# Redesigning a minibinder against Legionella RecX

The target was the regulatory protein RecX from Legionella: MNKAYAAALRLLTRREHGAFELHNKLKLKGFAPEEIAKALKECQSLGLQDDRRFAESFCRMRVRQGYGPVRVEQELKNLRIVPEIVEEVIEGDQESWVHYAFAVWEKKYKSPADNFAEMQKQKRFLLYRGFTPDVIAEVEAGWRRNPKMKHEEG

The starting design was a 92-residue minibinder: DDDEEEEEEEEEEEEEEEEEYDNEEFDEEQEKLIEALLEVLEEVEEEEKTGKKTDPELEKKIESLIKQPTLRKALKALLNKYLKSLKLRRAA

Predicted complex (target, then binder):
């Protein structure tokens, strides 16, 4: 078994990796570029490494951690995931991001703010988490129509 | 998933992310799984290269790995593919 391929298998057994991330880890382990290219090509041909599968897994993990699409999109771009895949992963149902934002908001604050200053503080937290202004506005609108709006779990 | 405080939530998530990345002590069973997997894949590769049956227990090792609940789906799919090929080859 080729040593670069064995190192790649160890990494991929632990979790999904993007091709750029896997390449960089193998480079840090001291493998030559040709060795890395061969190992990566083999992992891809066997279905062990797949950027789309990685991006979906990564997005799911970050959503579970309470992060929104702006943060996830930037992180995937930094991991050199191609724009088409990033767009497909992020451009899920707009309603899904609204549900995730509501869950994060309700868990942190329990109820909508009573005044403008506190409401702006709550919205800044959601912006920090990477939710967009339009998603935040939709959550707020829905909360006002139904103050006991229940966040939905999939 | 308990997000009671903004600061606590962020600290816990950062700590968990670092743990997932670098905490090999908590992953001792994971390391055993990885080593067993690598051994099996090397044995499969050798038998495919040489055509010689090198380990009579290879099928059992593959079947044992497939049953591990923590083994990723993509790896189980690969092992199942090898198991099918191995059984056909050894039956001939």

The site on RecX combined a nonpolar patch around Leu9, Leu12 and Leu48 with a polar stretch including Arg10, Thr13, Arg14 and Arg15. The binder's second and fourth helices met this region, while its acidic first helix reached toward the target's Arg62, Lys108 and Arg129.

All structures and binding effects here are model predictions, not experimental findings. Each candidate was built on the best design so far, the parent, and its substitutions were carried forward only if predicted binding improved.

## 1. A74K

Binder Ala74, in the fourth helix, grazed RecX Gly47, Leu48 and Arg53. With lysine there, predicted binding deteriorated. The new side chain lay against RecX Arg53, so repulsion between positive charges was the likely cause.

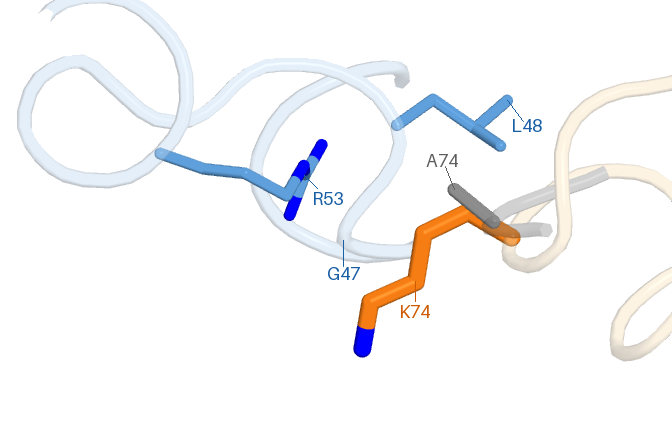
A74K beside RecX Gly47, Leu48 and Arg53, with the old side chain gray, the new one orange and target residues blue. The close-ups each come from a single predicted structure, whose polar contacts are dashed; the text counts only contacts that most of the models share.

## 2. E6D, F26L, A74P and L75F

Binder Glu6 rested on RecX Lys108, and binder Leu75 on RecX Thr13 and Leu48. The binder's Ala74 made slight contact, and its loop residue Phe26 had no stable partner. This candidate was predicted to bind more strongly and became the parent.

The new Phe75 additionally reached RecX Leu9 and Leu12. Binder Pro74 met RecX Arg53, binder Leu26 met RecX Arg14, and binder Asp6 only brushed RecX Lys121. Fuller coverage of the nonpolar patch plausibly helped, though no substitution can take sole credit.

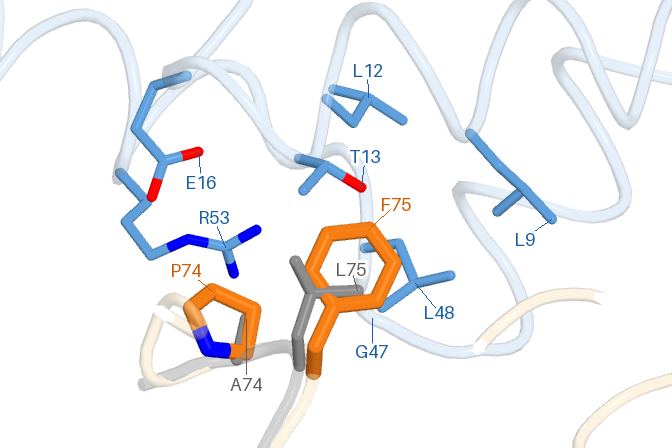
L75F and A74P among RecX Leu9, Leu12, Thr13, Leu48 and Arg53.

## 3. E45S

Binder Glu45, in the second helix, hydrogen-bonded to RecX Tyr5 but sat near the target's negative Glu42. The serine variant's computed binding was equivalent to the parent's. Serine gave up both the bond and the repulsion, which may have cancelled out.

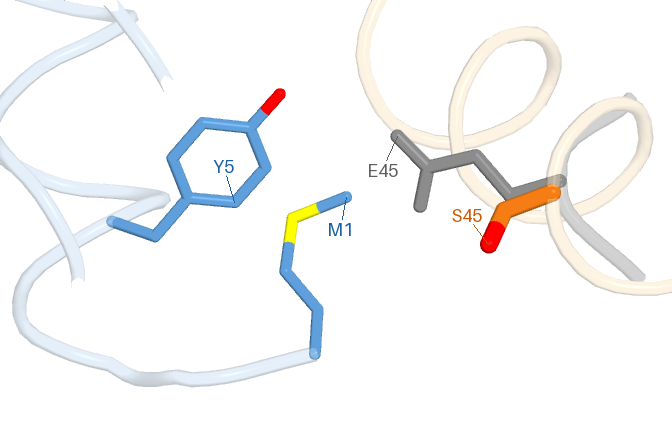
E45S near RecX Met1 and Tyr5.

## 4. E24W, E45R, P74N and F75Y

Binder loop residue Glu24 touched RecX Leu11 and formed salt bridges with its Lys25 and Lys29. Binder Glu45, Pro74 and Phe75 met the target's Tyr5, Arg53 and nonpolar patch, respectively. Predicted binding deteriorated sharply.

The new Trp24 lay on RecX Arg14 without those salt bridges, binder Arg45 lost contact, and binder Asn74 shifted to RecX Leu48. Tyrosine kept phenylalanine's contacts and added a hydrogen bond to the target's Leu9 backbone. Lost charge pairing or a partly buried hydroxyl could have contributed.

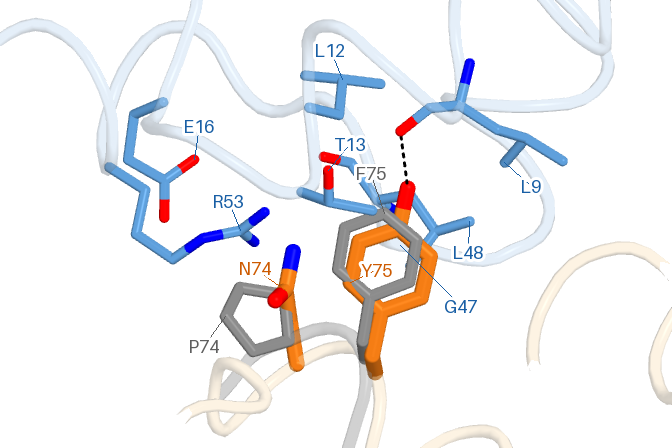
F75Y and P74N among RecX Leu9, Leu12, Thr13, Leu48 and Arg53.

## 5. E35R

Binder Glu35, in the second helix, formed a salt bridge with RecX Arg10. The candidate was predicted to bind about as strongly as the parent. Arginine found no lasting partner, suggesting that the bridge was dispensable.

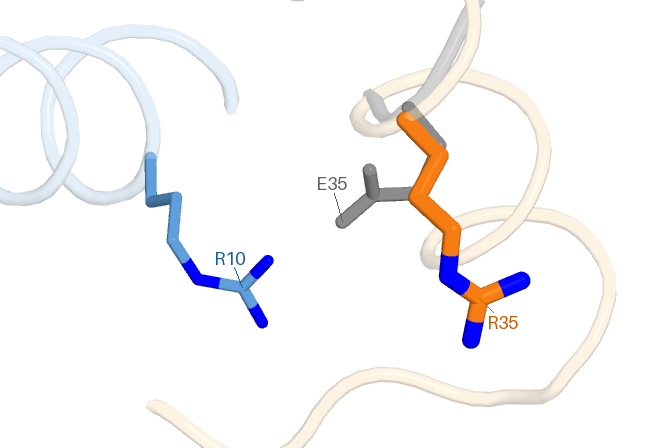
E35R beside RecX Arg10.

## 6. F75H

Binder Phe75 covered RecX Leu9, Leu12, Thr13 and Leu48. The histidine variant's modelled binding was worse. Histidine hydrogen-bonded to the target's Thr13 but no longer reached its Leu9. A smaller, more polar ring probably suited these leucines less well.

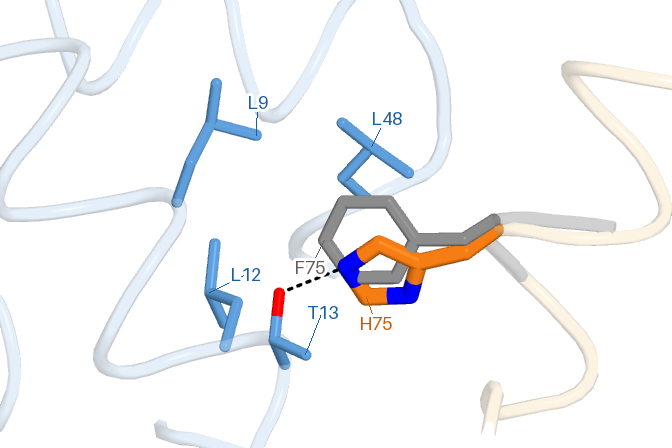
F75H against RecX Leu9, Leu12, Thr13 and Leu48.

## 7. E4D, D6E, E17A and K61R

Binder Asp6 brushed RecX Lys121 and binder Glu17 leaned on RecX Gln65, while the binder's Glu4 and Lys61 had no stable contacts. Predicted binding held steady.

The restored Glu6 reached RecX Lys108 and Tyr109 and paired with its Lys121. Alanine kept little contact, and the other two positions stayed unengaged. Gains and losses may have balanced.

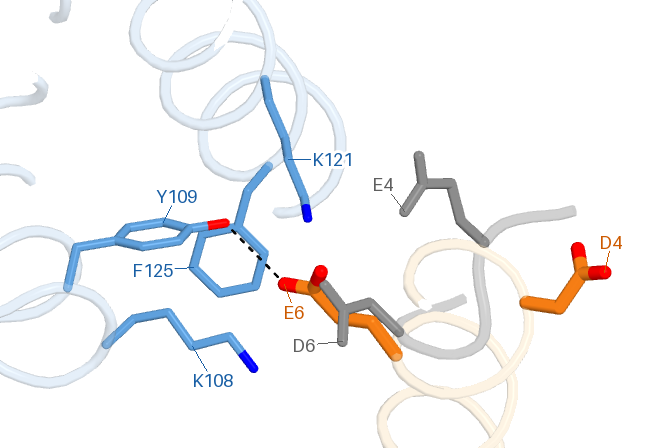
D6E and E4D, with RecX Lys108, Tyr109, Lys121 and Phe125.

## 8. E42D

Binder Glu42 lay against RecX Met1 and hydrogen-bonded to its backbone. This candidate was expected to bind about as well as the parent. Aspartate kept both interactions, so the shorter acid apparently sufficed.

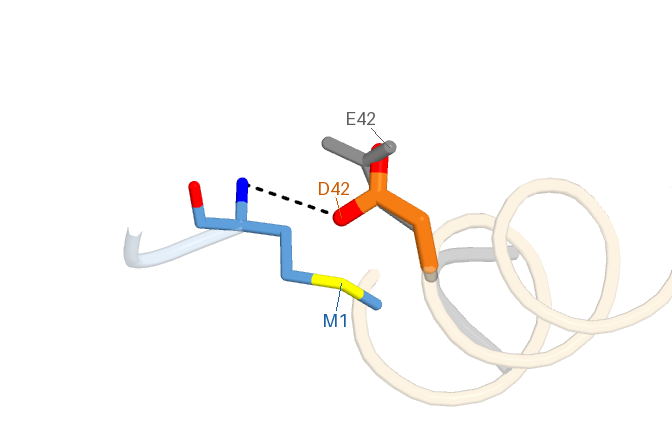
E42D beside RecX Met1.

## 9. D6N, E17D, E31L and F75L

Binder Glu31 paired with RecX Arg10, and binder Phe75 filled the nonpolar patch. The binder's Asp6 and Glu17 sat by RecX Lys121 and Gln65. Computed binding was worse than the parent's.

The new Leu75 fell short of RecX Leu9 and Leu12, and binder Leu31 could not keep the salt bridge. Asparagine made only light contact. The losses may have outweighed a new hydrogen bond from binder Asp17 to RecX Tyr67.

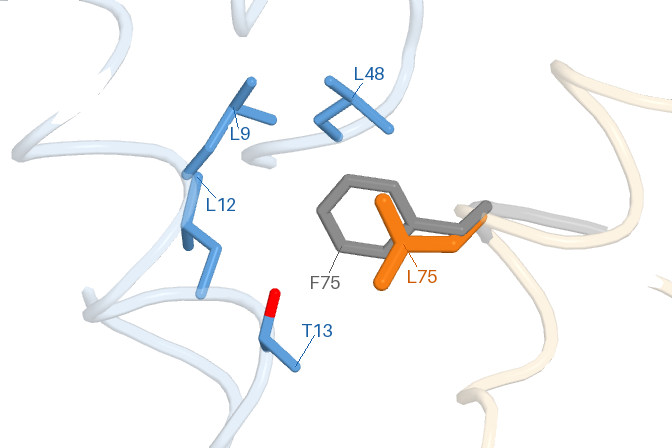
F75L against RecX Leu9, Leu12, Thr13 and Leu48.

## 10. E17Q, E20D, F75L and Y82S

Binder Glu17 touched RecX Gln65, binder Tyr82 grazed RecX Leu46, and the binder's Phe75 covered the patch while its Glu20 was unengaged. Predicted binding declined.

Leucine held only RecX Thr13, and serine made no lasting contact. Glutamine kept its partner, and aspartate gained a backbone hydrogen bond to RecX Arg14. Reduced nonpolar packing was again a plausible cause.

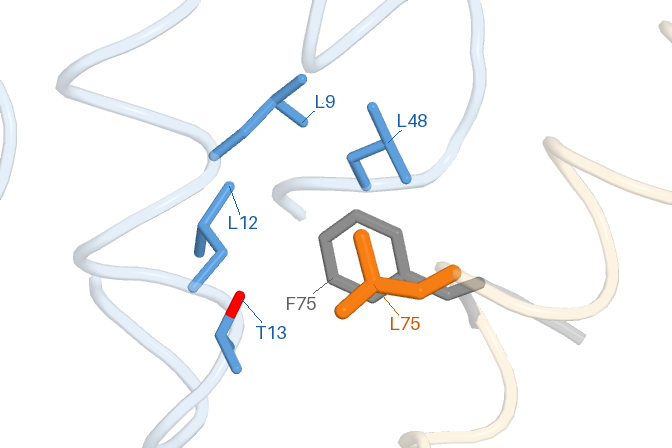
F75L with RecX Leu9, Leu12, Thr13 and Leu48.

## 11. L37H

Binder Leu37, in the second helix, only skimmed RecX Thr13. The candidate was predicted to bind more weakly. Histidine reached RecX Leu9, while binder Glu42 lost its hold on RecX Met1. The polar ring may have unsettled the helix's fit, though the contacts do not establish this.

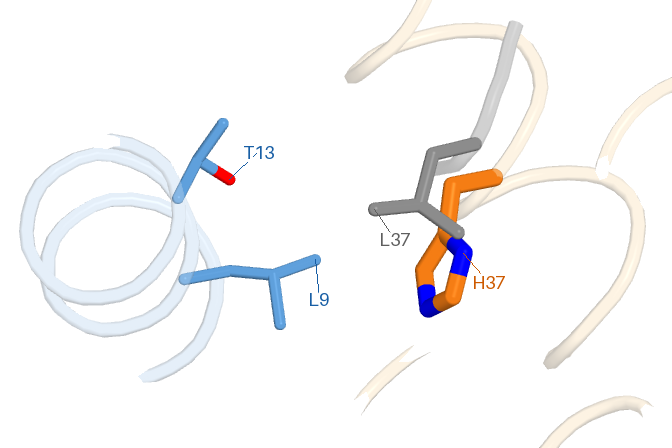
L37H near RecX Leu9 and Thr13.

## 12. D6G, E24G, R72N and L78A

Binder loop residue Arg72 hydrogen-bonded to the target's Leu12 backbone, lay along its Thr13 and Arg15, and paired with its Glu16. Binder Leu78 covered RecX Leu46 and Leu48. The binder's Glu24 bridged two target lysines, and its Asp6 made slight contact. Modelled binding was far worse.

Asparagine kept only the backbone bond, and alanine hardly reached the leucines. Binder Gly24 traded the salt bridges for a backbone bond to RecX Arg14, and binder Gly6 lost contact. Several losses probably added up.

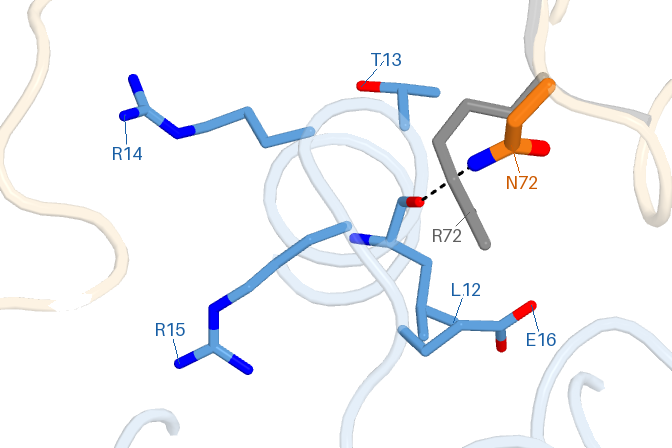
R72N beside RecX Leu12 through Glu16.

## 13. R72F

Binder Arg72, with its backbone bond and salt bridge to RecX, was now changed alone. Predicted binding deteriorated. Phenylalanine still lay on RecX Thr13, Arg15 and Glu16 but made neither polar interaction, suggesting that packing alone was insufficient here.

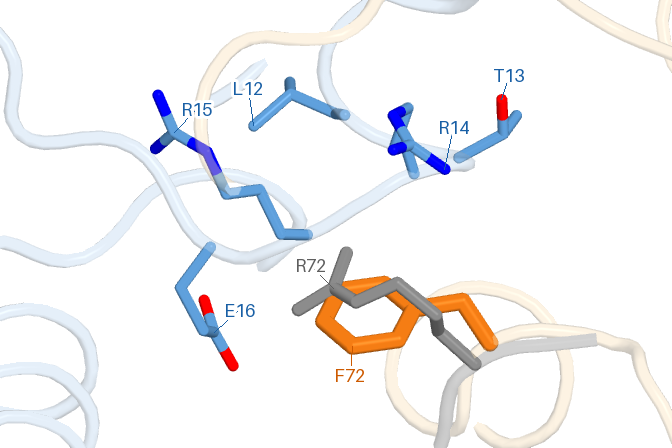
R72F beside RecX Leu12 through Glu16.

## 14. E45D, P74K, F75R and L78F

Binder Glu45 bonded to RecX Tyr5, while binder Pro74, Phe75 and Leu78 covered the target's Arg53 and nearby leucines. This candidate was predicted to bind far more weakly. It could not be placed reliably, leaving its contacts unknown. Two added positive charges facing leucines and an arginine were plausibly a poor match.

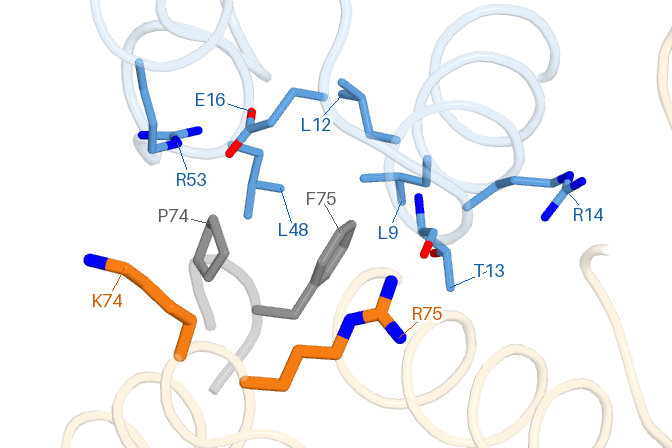
F75R and P74K, laid onto the parent's pose, near RecX Leu9, Leu12, Leu48 and Arg53.

## 15. E20L, E35T, E42D and F75L

Binder Glu35, Glu42 and Phe75 met the target's Arg10, Met1 and nonpolar patch, respectively, and binder Glu20 had no stable partner. Computed binding was worse.

The new Leu75 again missed RecX Leu9 and Leu12. Threonine lost the salt bridge, aspartate kept its contacts, and binder Leu20 stayed unengaged. Since E42D and losing that bridge had each been tolerated, F75L was the likeliest culprit, although two first-helix salt bridges also disappeared.

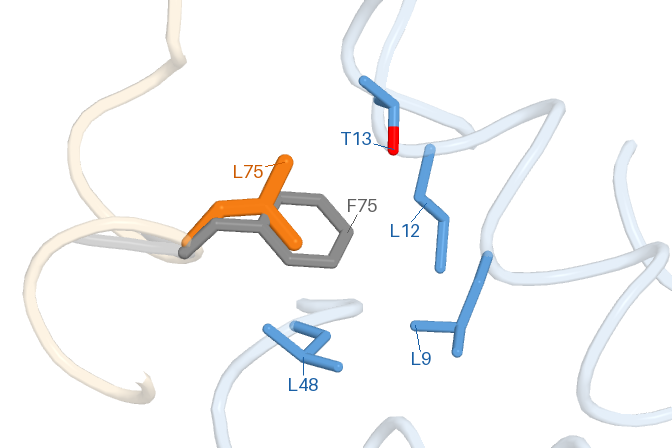
F75L facing RecX Leu9, Leu12, Thr13 and Leu48.

## 16. I34Q

Binder Ile34, in the second helix, rested against RecX Arg10 and Thr13. With glutamine, predicted binding improved, and this candidate became the parent.

Glutamine stayed against the target's Arg10 and hydrogen-bonded to that residue's backbone and side chain, as well as to RecX Thr13. Its amide probably satisfied polar groups that isoleucine could only cover.

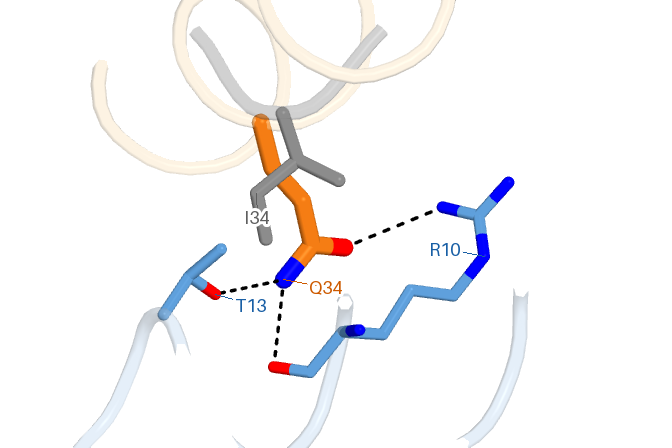
I34Q beside RecX Arg10 and Thr13.

## 17. E11N, E14F, E17S and L26Q

Binder Glu14 paired with RecX Arg62 and Arg71, and binder Glu17 engaged RecX Arg62, Gln65 and Tyr67. The binder's Glu11 grazed RecX Tyr128, and its Leu26 lay on RecX Arg14. The candidate was predicted to bind about as strongly as its parent.

Those salt bridges vanished, but asparagine hydrogen-bonded to RecX Tyr128 and Arg129, and phenylalanine found packing that included RecX Gln65 and Lys107. Serine made little contact, while glutamine kept leucine's partner. The new interactions may have compensated.

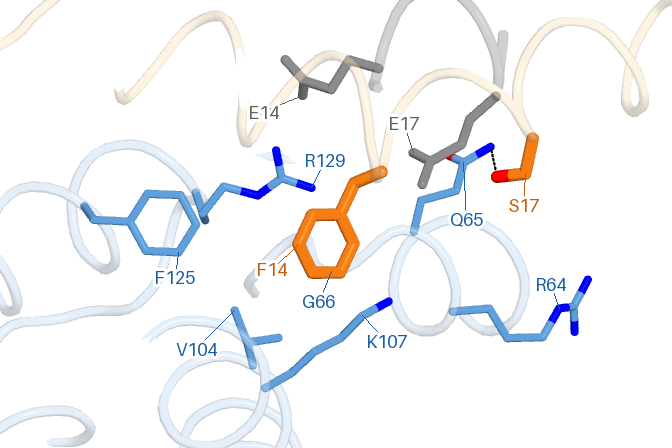
E14F and E17S, with the old binder laid onto the new pose, near RecX Gln65, Gly66, Lys107 and Arg129.

## 18. D3S, D22Y, Q30E and R72N

Binder Asp3 paired with RecX Arg124, and binder Asp22 with RecX Arg15 and Lys25. The binder's Gln30 brushed RecX Arg14, and its Arg72 bonded to RecX Leu12 and Glu16. Modelled binding was equivalent.

Serine lost contact, and tyrosine simply rested on RecX Arg15. Asparagine preserved the bond to the target's Leu12 backbone, and binder Glu30 gained a salt bridge with RecX Arg14. Together with new first-helix bridges, these perhaps offset the lost charge pairs.

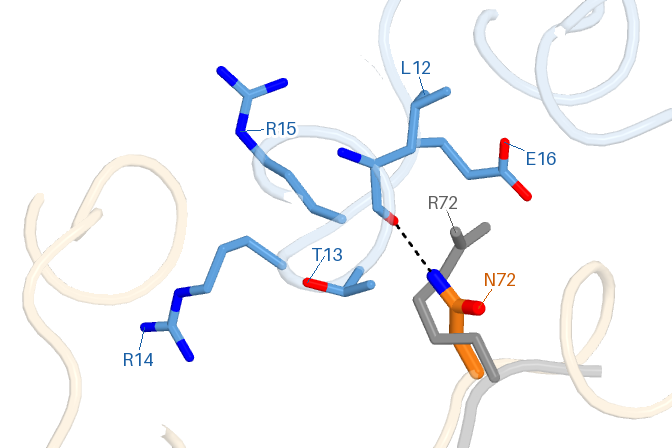
R72N alongside RecX Leu12 through Glu16.

## The final design and what RecX wants

Candidate 16 was the best overall, carrying E6D, F26L, I34Q, A74P and L75F. It had a confidently modelled interface and was predicted to bind far better than the start.

Its sequence was: DDDEEDEEEEEEEEEEEEEEYDNEELDEEQEKLQEALLEVLEEVEEEEKTGKKTDPELEKKIESLIKQPTLRKPFKALLNKYLKSLKLRRAA

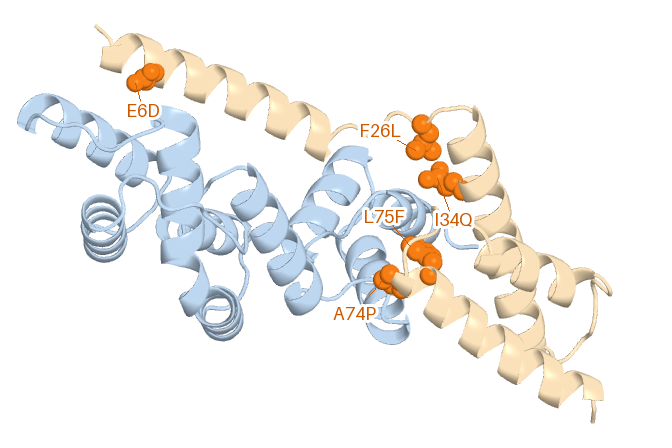
The final complex, with RecX pale blue, the binder pale orange and side chains that differ from the start as orange spheres.

The predictions favored a large nonpolar ring, phenylalanine, at binder position 75 over the RecX leucines, and a hydrogen-bonding glutamine at position 34 against RecX Arg10 and Thr13. Binder position 72 appeared to need a hydrogen-bond donor for the target's Leu12 backbone. The binder's Pro74, Leu78 and Glu24 also looked worth keeping, although they were only changed in groups. An acidic first helix complemented the basic target surface, but several of its salt bridges seemed exchangeable, and binder positions 35, 42 and 45 tolerated the single substitutions tried.

On the binder, the predictions argued against positive charge at 74, smaller or more polar side chains at 75, histidine at 37 and phenylalanine at 72.